The target, the Clp protease adapter protein ClpS from Rhodobacterales: MQTTQTNLMTSRLTIRAQNDGSDSDIGDQNGDTALATKPKSKTARPPMYKVMLLNDDYTPMEFVVHVLERFFGIGHSGAIELMLTVHKKGLAVVGVFSHEIAETKVMQVMECARQHEHPLQCTMEKE

The starting design, a 92-residue minibinder: KKKKLEKKKKIRELENYYKKILIKLWDLLEDEGNEDDAEEYIKYTKDTDEANRIADDIGSREIKRQREIFRRYLRDLIEIAKEKRKKKKKKQ

Modelled complex:
């Protein structure tokens, strides 16, 4: 349910898939095109999804940075910039992934935030 | 319990104050033409009298902690700006 229907992000730049560049993670990251599309789809590429963090006035800066580092593999410098972008602009794209991986990232962030009693919101939308 | 709630609120106010400073500084540092303005802004806002006013009730140890977090991020932003200028120079 969290994987559908979010249309919030207007950022033009997308960080390309940030899964280590290694094929050691769970699930198929590029393999689903043959299942989803029948004979001659105009677009052969699998759909990609932007994952975004939304601003709030209650989640501590250090928690946002931690989330970016832990779940998105973003270096400390990039995480600080994204955290400030979220606060300045209201939201920021923090990664672009296949549908299943984006769903997992959203779930991981939301569960971590809830466990720490932070209202941080994470969402996804089709690129 | 009342004291704990007020302290938590003050800590959040102090962090939001520092966040606004970091954003202003980041905006100045992001554009190469504003480096002198950013340095002036850093010099002018190093004074923590405003931070102390916001966080009167949270105690000197906690103010010190919040200032150290802020200073760490400030140093990080300065280094980010330096690295970006270095990359621009190499591309030319």
């Amino acid at each position: 349910m969290q994987t559908t229907q979010t249309n919030l992000m207007t950022s033009r730049l997308t960080i390309r898939a940030q899964n280590d560049g290694s094929d050691s993670d769970i699930g198929d990251q590029n393999g689903d095109t043959a299942l989803a599309t029948k004979p001659k789809s105009k677009t052969a590429r699998p759909p990609m999804y932007k994952v975004m963090l939304l601003n709030d006035d209650y989640t501590p800066m250090e928690f946002v940075v931690h989330v970016l580092e832990r779940f998105f593999g973003i270096g400390h410098s990039g995480a600080i910039e994204l955290m400030l972008t979220v606060h300045k602009k209201g939201l920021a794209v923090v990664g672009v992934f296949s549908h299943e991986i984006a769903e997992t990232k959203v779930m991981q962030v939301m569960e971590c935030a809830r466990q720490h009693e932070h209202p941080l919101q994470c969402t996804m939308e089709k690129e | 319990k009342k004291k704990k709630l007020e302290k938590k609120k003050k800590i959040r106010e102090l962090e939001n104050y520092y966040k606004k400073i970091l954003i202003k500084l980041w905006d100045l540092l992001e554009d190469e033409g504003n480096e002198d303005d950013a340095e002036e802004y850093i010099k002018y806002t190093k004074d923590t009298d405003e931070a102390n006013r916001i966080a009167d009730d949270i105690g000197s140890r906690e103010i010190k902690r919040q200032r150290e977090i802020f200073r760490r991020y400030l140093r990080d932003l300065i280094e980010i700006a330096k690295e970006k200028r270095k990359k621009k120079k190499k591309k030319q």

The site on ClpS comprised a loop from Asp57 to Pro60 and a helical surface where hydrophobic Met61, Val65, Ile80, Met83 and Leu84 lay among polar Glu62, His76, Ser77, Glu81, His87 and Lys88. The binder met it with helix 1, including positions 12 to 32, and helix 4, including positions 65 to 84. All structures and effects on binding described here were computed, not measured.

E15N/K19V/I42L probably improved binding, according to the prediction, and was carried forward. On helix 1, Asn15 kept glutamate's hydrogen bond to the backbone of target Met61, while Val19, like the lysine, lay against target Met61 and His87. Removing charge beside the methionine may have helped, though no edit was tested alone. Leu42, on helix 2, made no lasting contact.

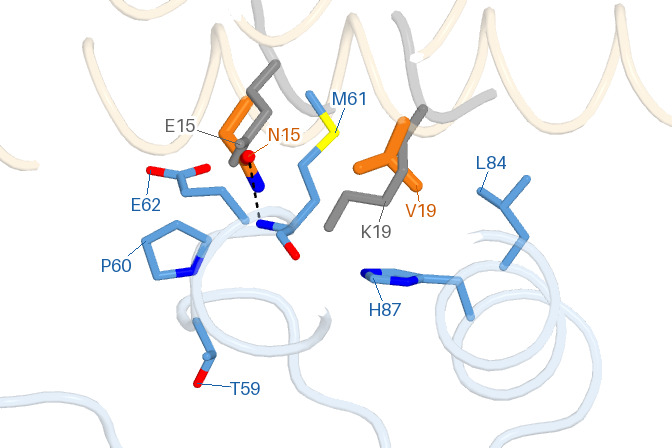
E15N/K19V near target Pro60, Met61 and His87, with old side chains gray, new ones orange and target residues blue. Each close-up shows one of several predicted models, with close polar atoms joined by dashes; a bond that most other predictions lack is treated as absent in the text.

The N15W/L22M variant showed greatly reduced predicted binding. Met22 retained leucine's contacts with target Met61 and Leu84, but Trp15 gave up the backbone hydrogen bond and the contact with target Pro60. Binder Arg65 also lost a salt bridge to target Glu62, so the polar losses offered a plausible explanation.

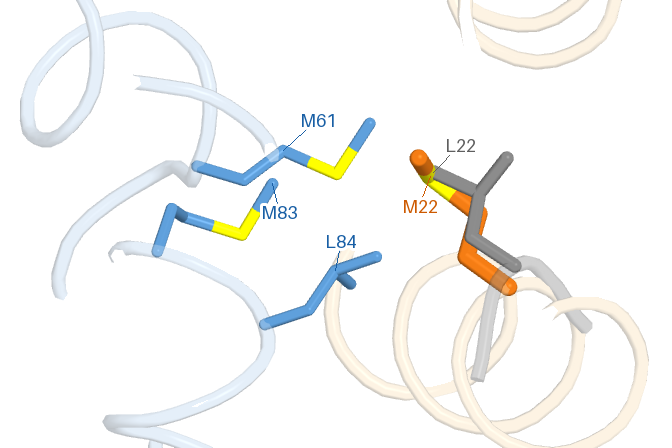
L22M beside target Met61, Met83 and Leu84.

For W26F/E32L/R72D/E79Q, the computed consequence was a gain, and all four edits were kept. Phe26 covered target Glu81 and Leu84 as tryptophan had. Asp72 replaced an arginine that no longer held a partner and hydrogen-bonded to target His76, while binder Asp76 switched from that histidine to target Ser77. Binder Asn15 also gained a bond to target Glu62. This richer polar network may have contributed; positions 32 and 79 stayed off the interface.

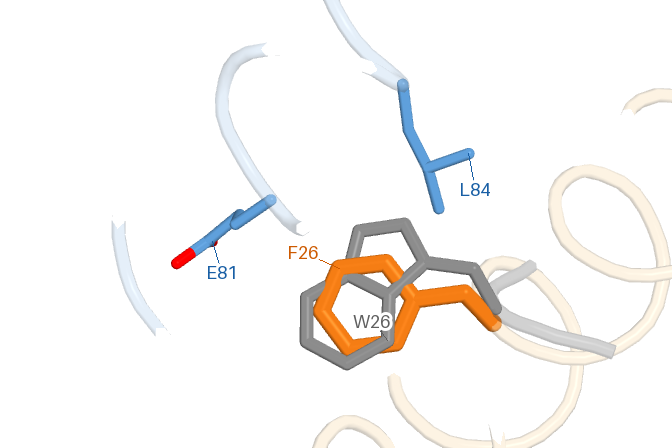
W26F beside target Glu81 and Leu84.

The binder bearing R12V/V19F was predicted to fall far below the best design so far and could not be placed reliably. Arg12 had rested on target Tyr58, and Val19 on target Met61 and His87. Valine may have been too short for the first role, or phenylalanine too bulky for the second.

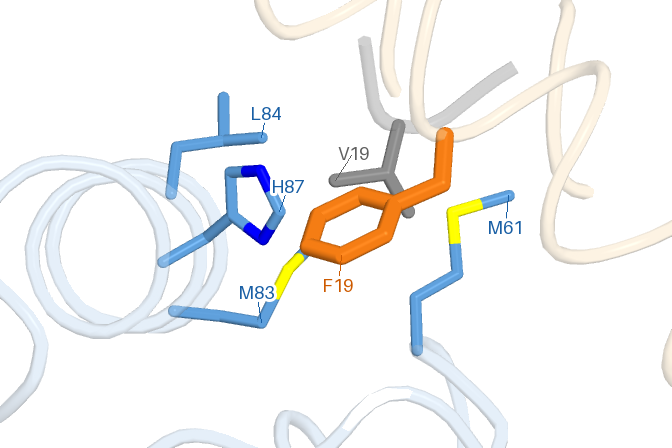
V19F among target Met61, Leu84 and His87.

Given D27S/I80Y, binding was expected to diminish. Ser27 reduced a salt bridge with target Lys88 to a hydrogen bond. Binder Tyr80 kept isoleucine's contact with target Glu81 but not Ser77, and binder Lys84 lost its bridge to that glutamate. The loss of charge pairing was a likely cost.

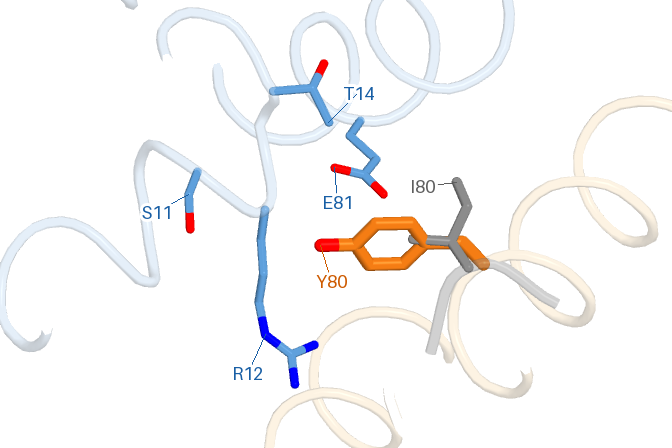
I80Y near target Glu81, with the old binder laid onto the new pose.

R12Q/L22Q/E30S/D72M probably impaired binding severely, as modelling found no dependable arrangement. Gln22 put a polar amide where leucine had met target Met61 and Leu84, and Met72 removed the carboxylate that had bonded to target His76. Such changes may have outweighed any relief from removing binder Glu30 near target Glu81.

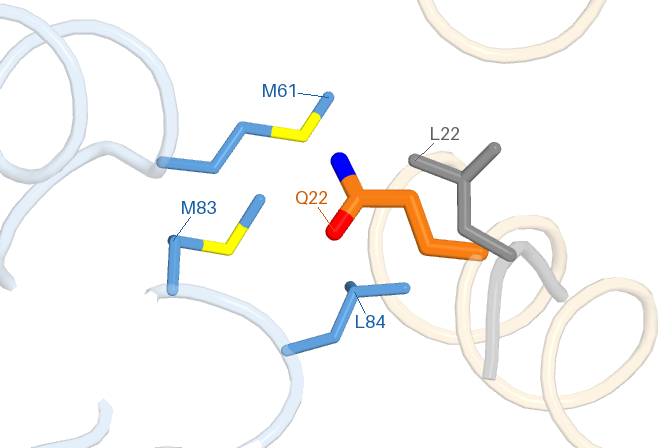
L22Q laid onto the earlier pose, beside target Met61 and Leu84.

The Q66M/D72E/L77E variant showed much weaker computed binding, and its position was uncertain. Binder Leu77 had lain against target Ile80 and Leu84, where a glutamate would presumably be costly to bury. The other two helix 4 edits could also have contributed.

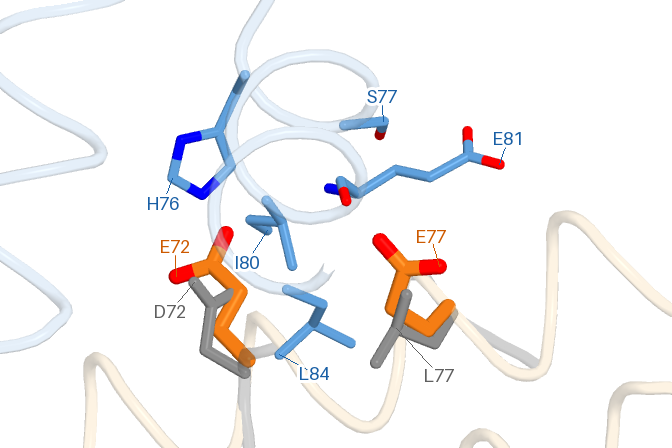
L77E/D72E laid onto the earlier pose, near target His76, Ile80 and Leu84.

The predicted result of R12F/N15Q/I80K was a large loss, with no trustworthy complex to inspect. Gln15 lengthened the amide side chain that had bonded to target Met61 and Glu62, while Lys80 put a flexible, charged group where isoleucine had met target Ser77 and Glu81. Neither effect could be separated from replacing binder Arg12.

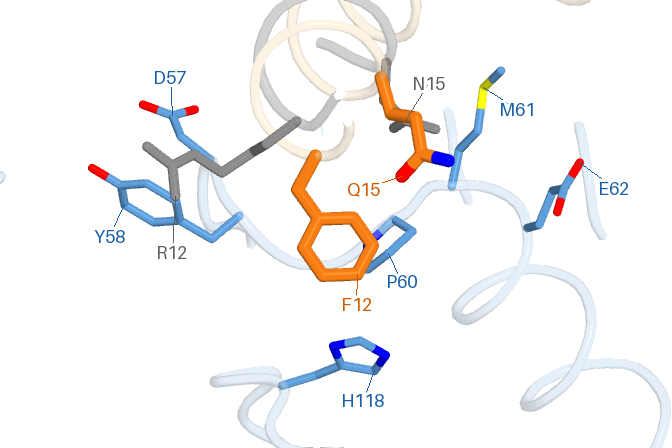
N15Q/R12F near target Tyr58, Pro60, Met61 and Glu62.

The binder bearing R12M/Y73V greatly underperformed the best design so far in the prediction, and its placement was unresolved. Binder Tyr73 had spanned target Met61, Glu62, Val65, Ile80 and Met83. Valine probably could not fill that space, although the edit facing target Tyr58 may also have mattered.

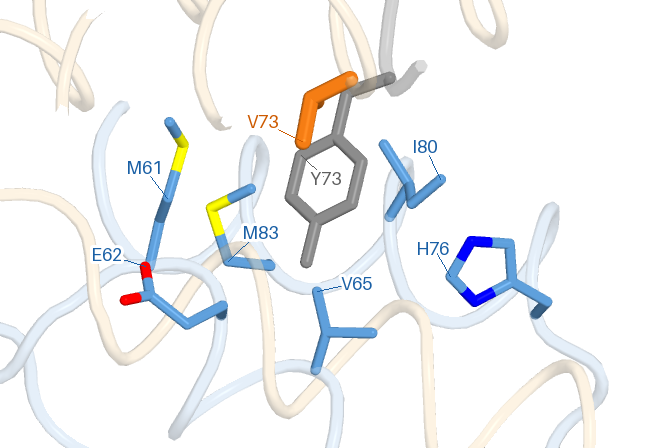
Y73V laid onto the earlier pose, among target Met61, Val65, Ile80 and Met83.

With V19A/L77S, binding was expected to fall sharply. Ala19 still reached target Met61 and His87, but Ser77 only grazed target Ile80 and Leu84, which leucine had covered. Binder Asp76 also lost its bond to target Ser77. A small hydroxyl side chain seemed a poor match for this hydrophobic patch.

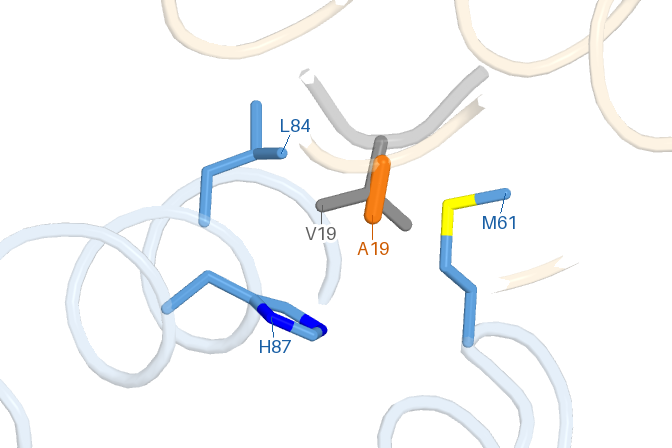
V19A beside target Met61, Leu84 and His87.

L22V/Y73D/L77Y was predicted to impair binding greatly and gave no reliable structure for the complex. It shortened one hydrophobic side chain, charged another and enlarged a third, plausibly spoiling the fit over target Met61, Ile80 and Leu84.

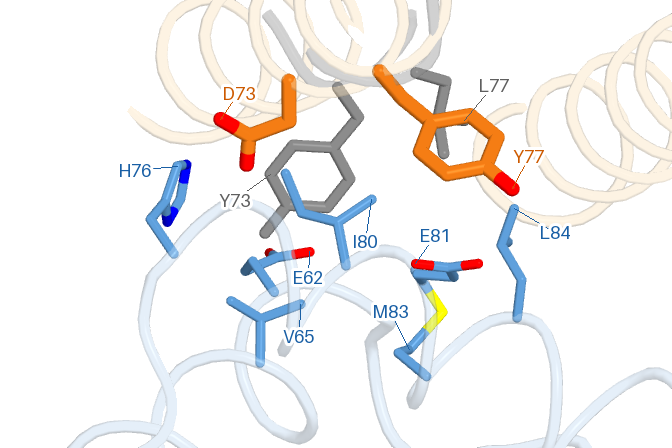
Y73D/L77Y laid onto the earlier pose, near target Val65, Ile80 and Leu84.

The I23L/I69L/F70L variant showed far weaker modelled binding. Leu23 kept target Leu84 and Lys88 and added His87, while Leu69 kept target Glu62 and added Met61. Position 70 lost a glancing contact with target Met61, and binder Tyr73 left target Glu62. These modest changes did not explain so large a loss.

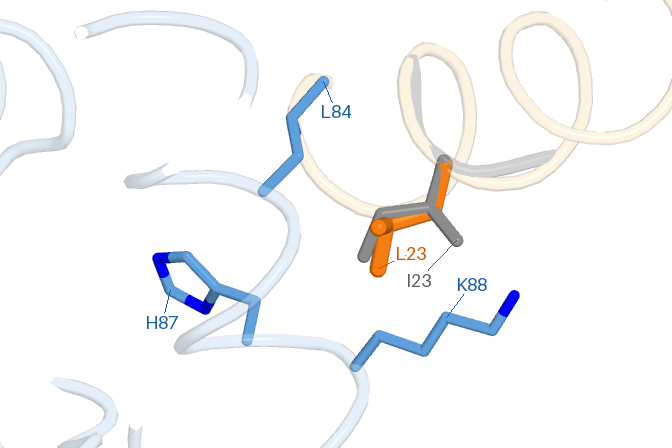
I23L beside target Leu84, His87 and Lys88.

For D27Q/Y73F/L77W, the computed consequence was a steep loss, leaving the new contacts unknown. Gln27 removed the charge paired with target Lys88, Phe73 lacked tyrosine's hydroxyl, and Trp77 may have crowded target Ile80 and Leu84. Hydrophobic character alone appeared insufficient.

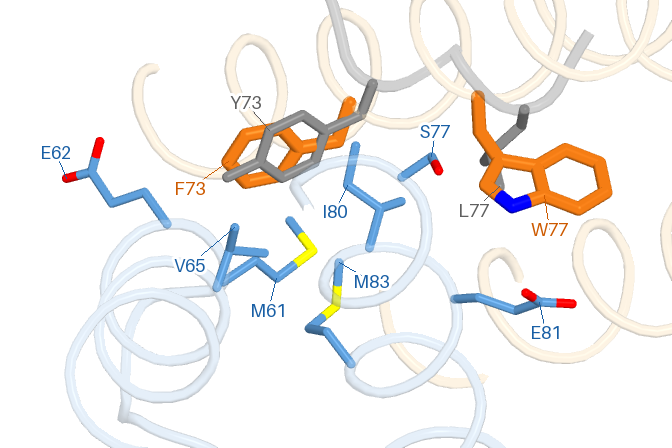
Y73F/L77W near target Met61, Val65, Ile80 and Met83.

The binder bearing R12K/L22F/F70A trailed the best design so far by a wide margin in predicted binding, with no clear orientation. Lys12 preserved charge but lacked arginine's flat guanidinium group for target Tyr58. Enlarging position 22 while shrinking position 70 may also have disturbed the surface facing target Met61.

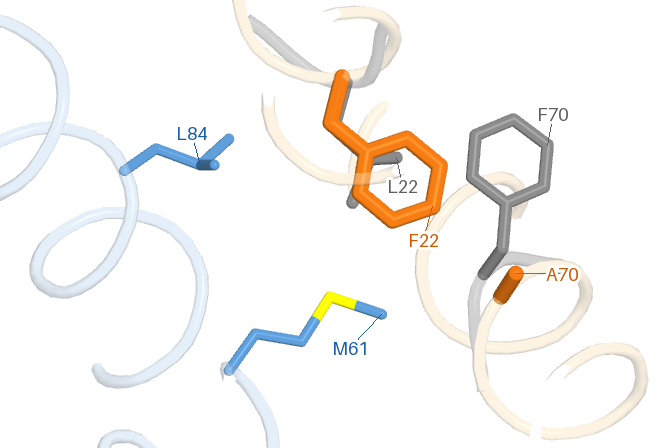
L22F/F70A beside target Met61 and Leu84.

Given E30K/D72Q, weaker binding was expected. Lys30 removed a like-charge approach to target Glu81 but found no partner. Gln72 lost the bond to target His76, and binder Asp76 returned from target Ser77 to that histidine. This reversal suggested that the polar network around binder Asp72 was useful.

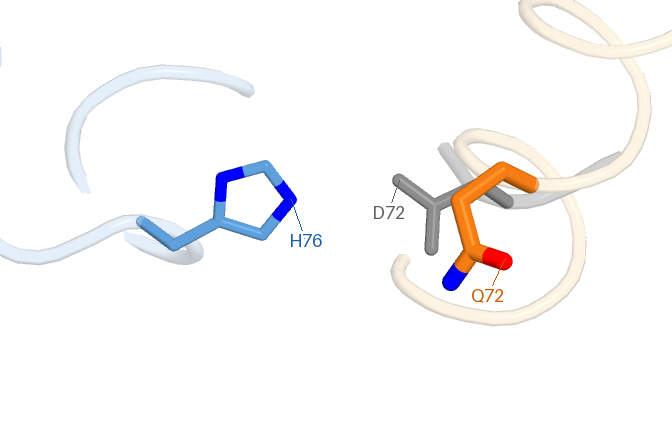
D72Q beside target His76.

N15D/I23V/D27E probably impaired binding, as computed. Asp15 kept the backbone bond but lost the one to target Glu62, as might be expected between two acids. Val23 no longer reached target Leu84. Glu27 touched target Lys88 without the former salt bridge, which passed to binder Glu30.

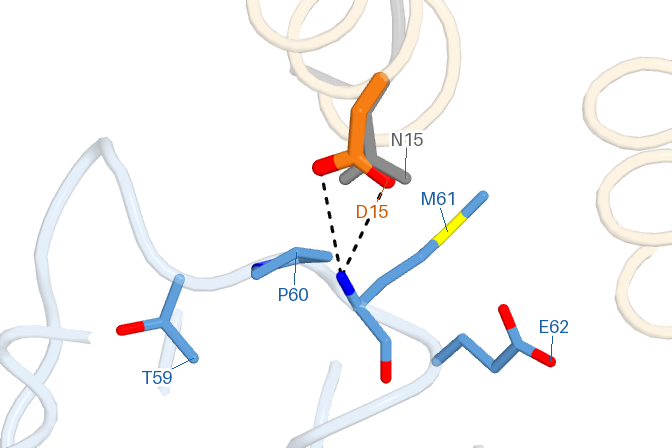
N15D beside target Pro60, Met61 and Glu62.

The Y17L/F26L/Q66M/K88A variant showed greatly reduced predicted binding and sat differently on ClpS. Leu26 met target Met61 instead of Glu81 and Leu84, while position 66 moved from brushing target Glu62 to lying on Ser77 and Ile80. Losing the aromatic ring at 26 may have favored this rearrangement. Binder positions 17 and 88 made no lasting contact before or after.

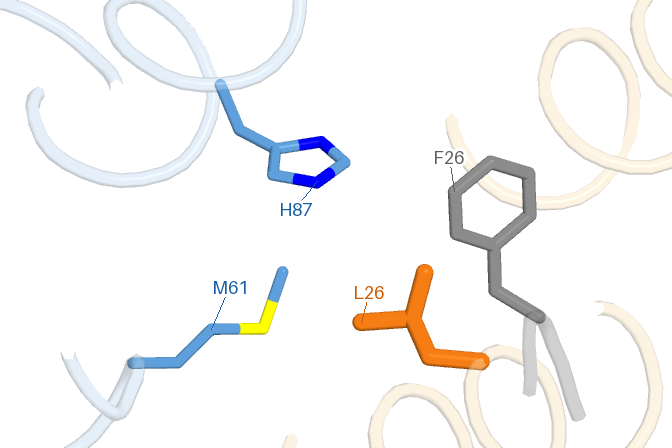
F26L near target Met61 and His87, with the old binder laid onto the new pose.

The predicted result of Q66L/D76T was a gain, and both edits were kept. Thr76 traded aspartate's hydrogen bond to target Ser77 for packing against it, still touching target Ile80. Leu66 skimmed target Met61, where glutamine had skimmed Glu62. Less polar side chains may have suited this surface, but the binder also shifted and lost contacts with target Met61 and Glu62, leaving the cause uncertain.

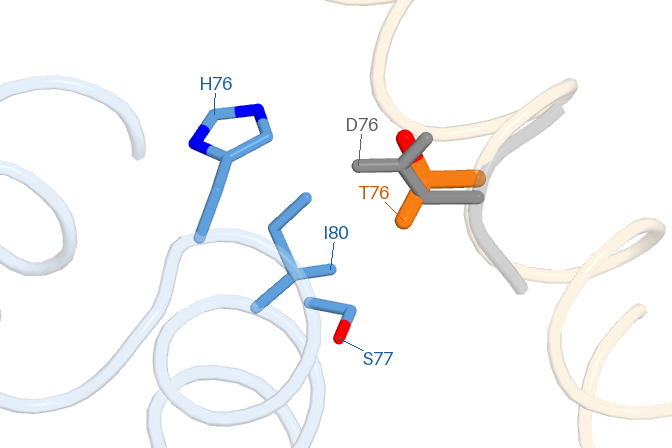
D76T beside target His76, Ser77 and Ile80.

The binder bearing I23Q/D72F/T76E/L77F was computed to perform far below the best design so far, without a credible placement. Gln23 and Glu76 brought polarity or charge to positions facing target Leu84 and Ile80, respectively. Phe72 could not replace the hydrogen bond to target His76, and Phe77 may have been too bulky.

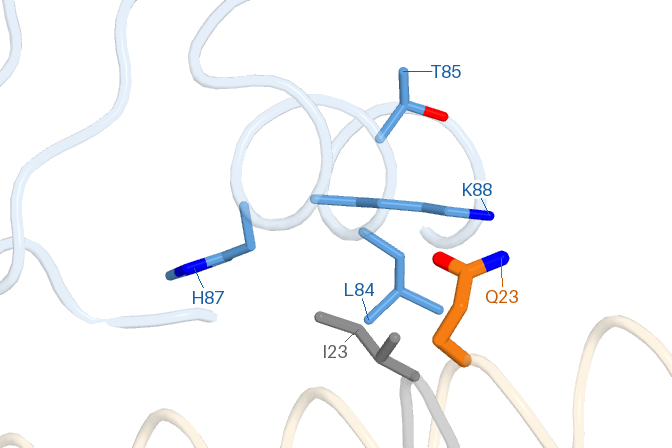
I23Q beside target Leu84, His87 and Lys88.

The best design overall combined E15N/K19V/W26F/E32L/I42L/Q66L/R72D/D76T/E79Q and was predicted to bind far better than the start, with a confidently modelled interface: KKKKLEKKKKIRELNNYYVKILIKLFDLLEDLGNEDDAEEYLKYTKDTDEANRIADDIGSREIKRLREIFRDYLRTLIQIAKEKRKKKKKKQ

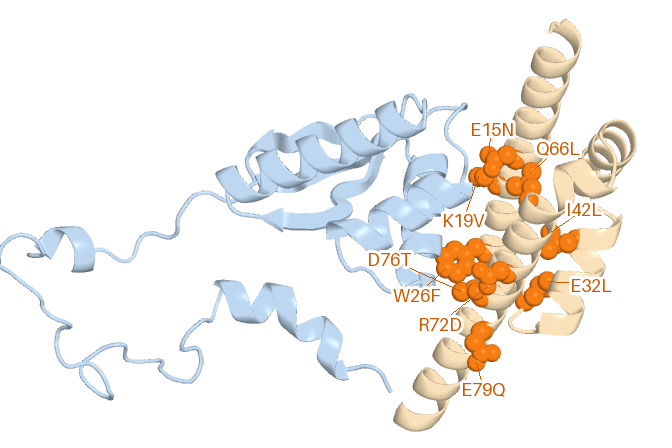
The final complex, with the target pale blue, the binder pale orange and side chains that differ from the start as orange spheres.

The predictions favored a closely fitted hydrophobic center over target Met61, Val65, Ile80, Met83 and Leu84. The binder supplied it with medium aliphatic side chains at Val19, Leu22, Ile23 and Leu77, a broad ring at Tyr73 and a compact Thr76, flanked by Phe26 and its own Ile80 against target Glu81. Around that center, the favored binder-to-target pairs were Arg12 on Tyr58, a neutral Asn15 on the Met61 backbone, Asp72 with His76, and salt bridges from Asp27 to Lys88, Arg65 to Glu62 and Lys84 to Glu81.

The predictions disfavored adding charge or bulk to the center, trimming it, or breaking the surrounding charge pairs. Every variant that replaced binder Arg12, Leu22, Tyr73 or Leu77 fared far worse. Because edits always came in groups, each position's importance remained an inference, but these four were the strongest candidates to preserve.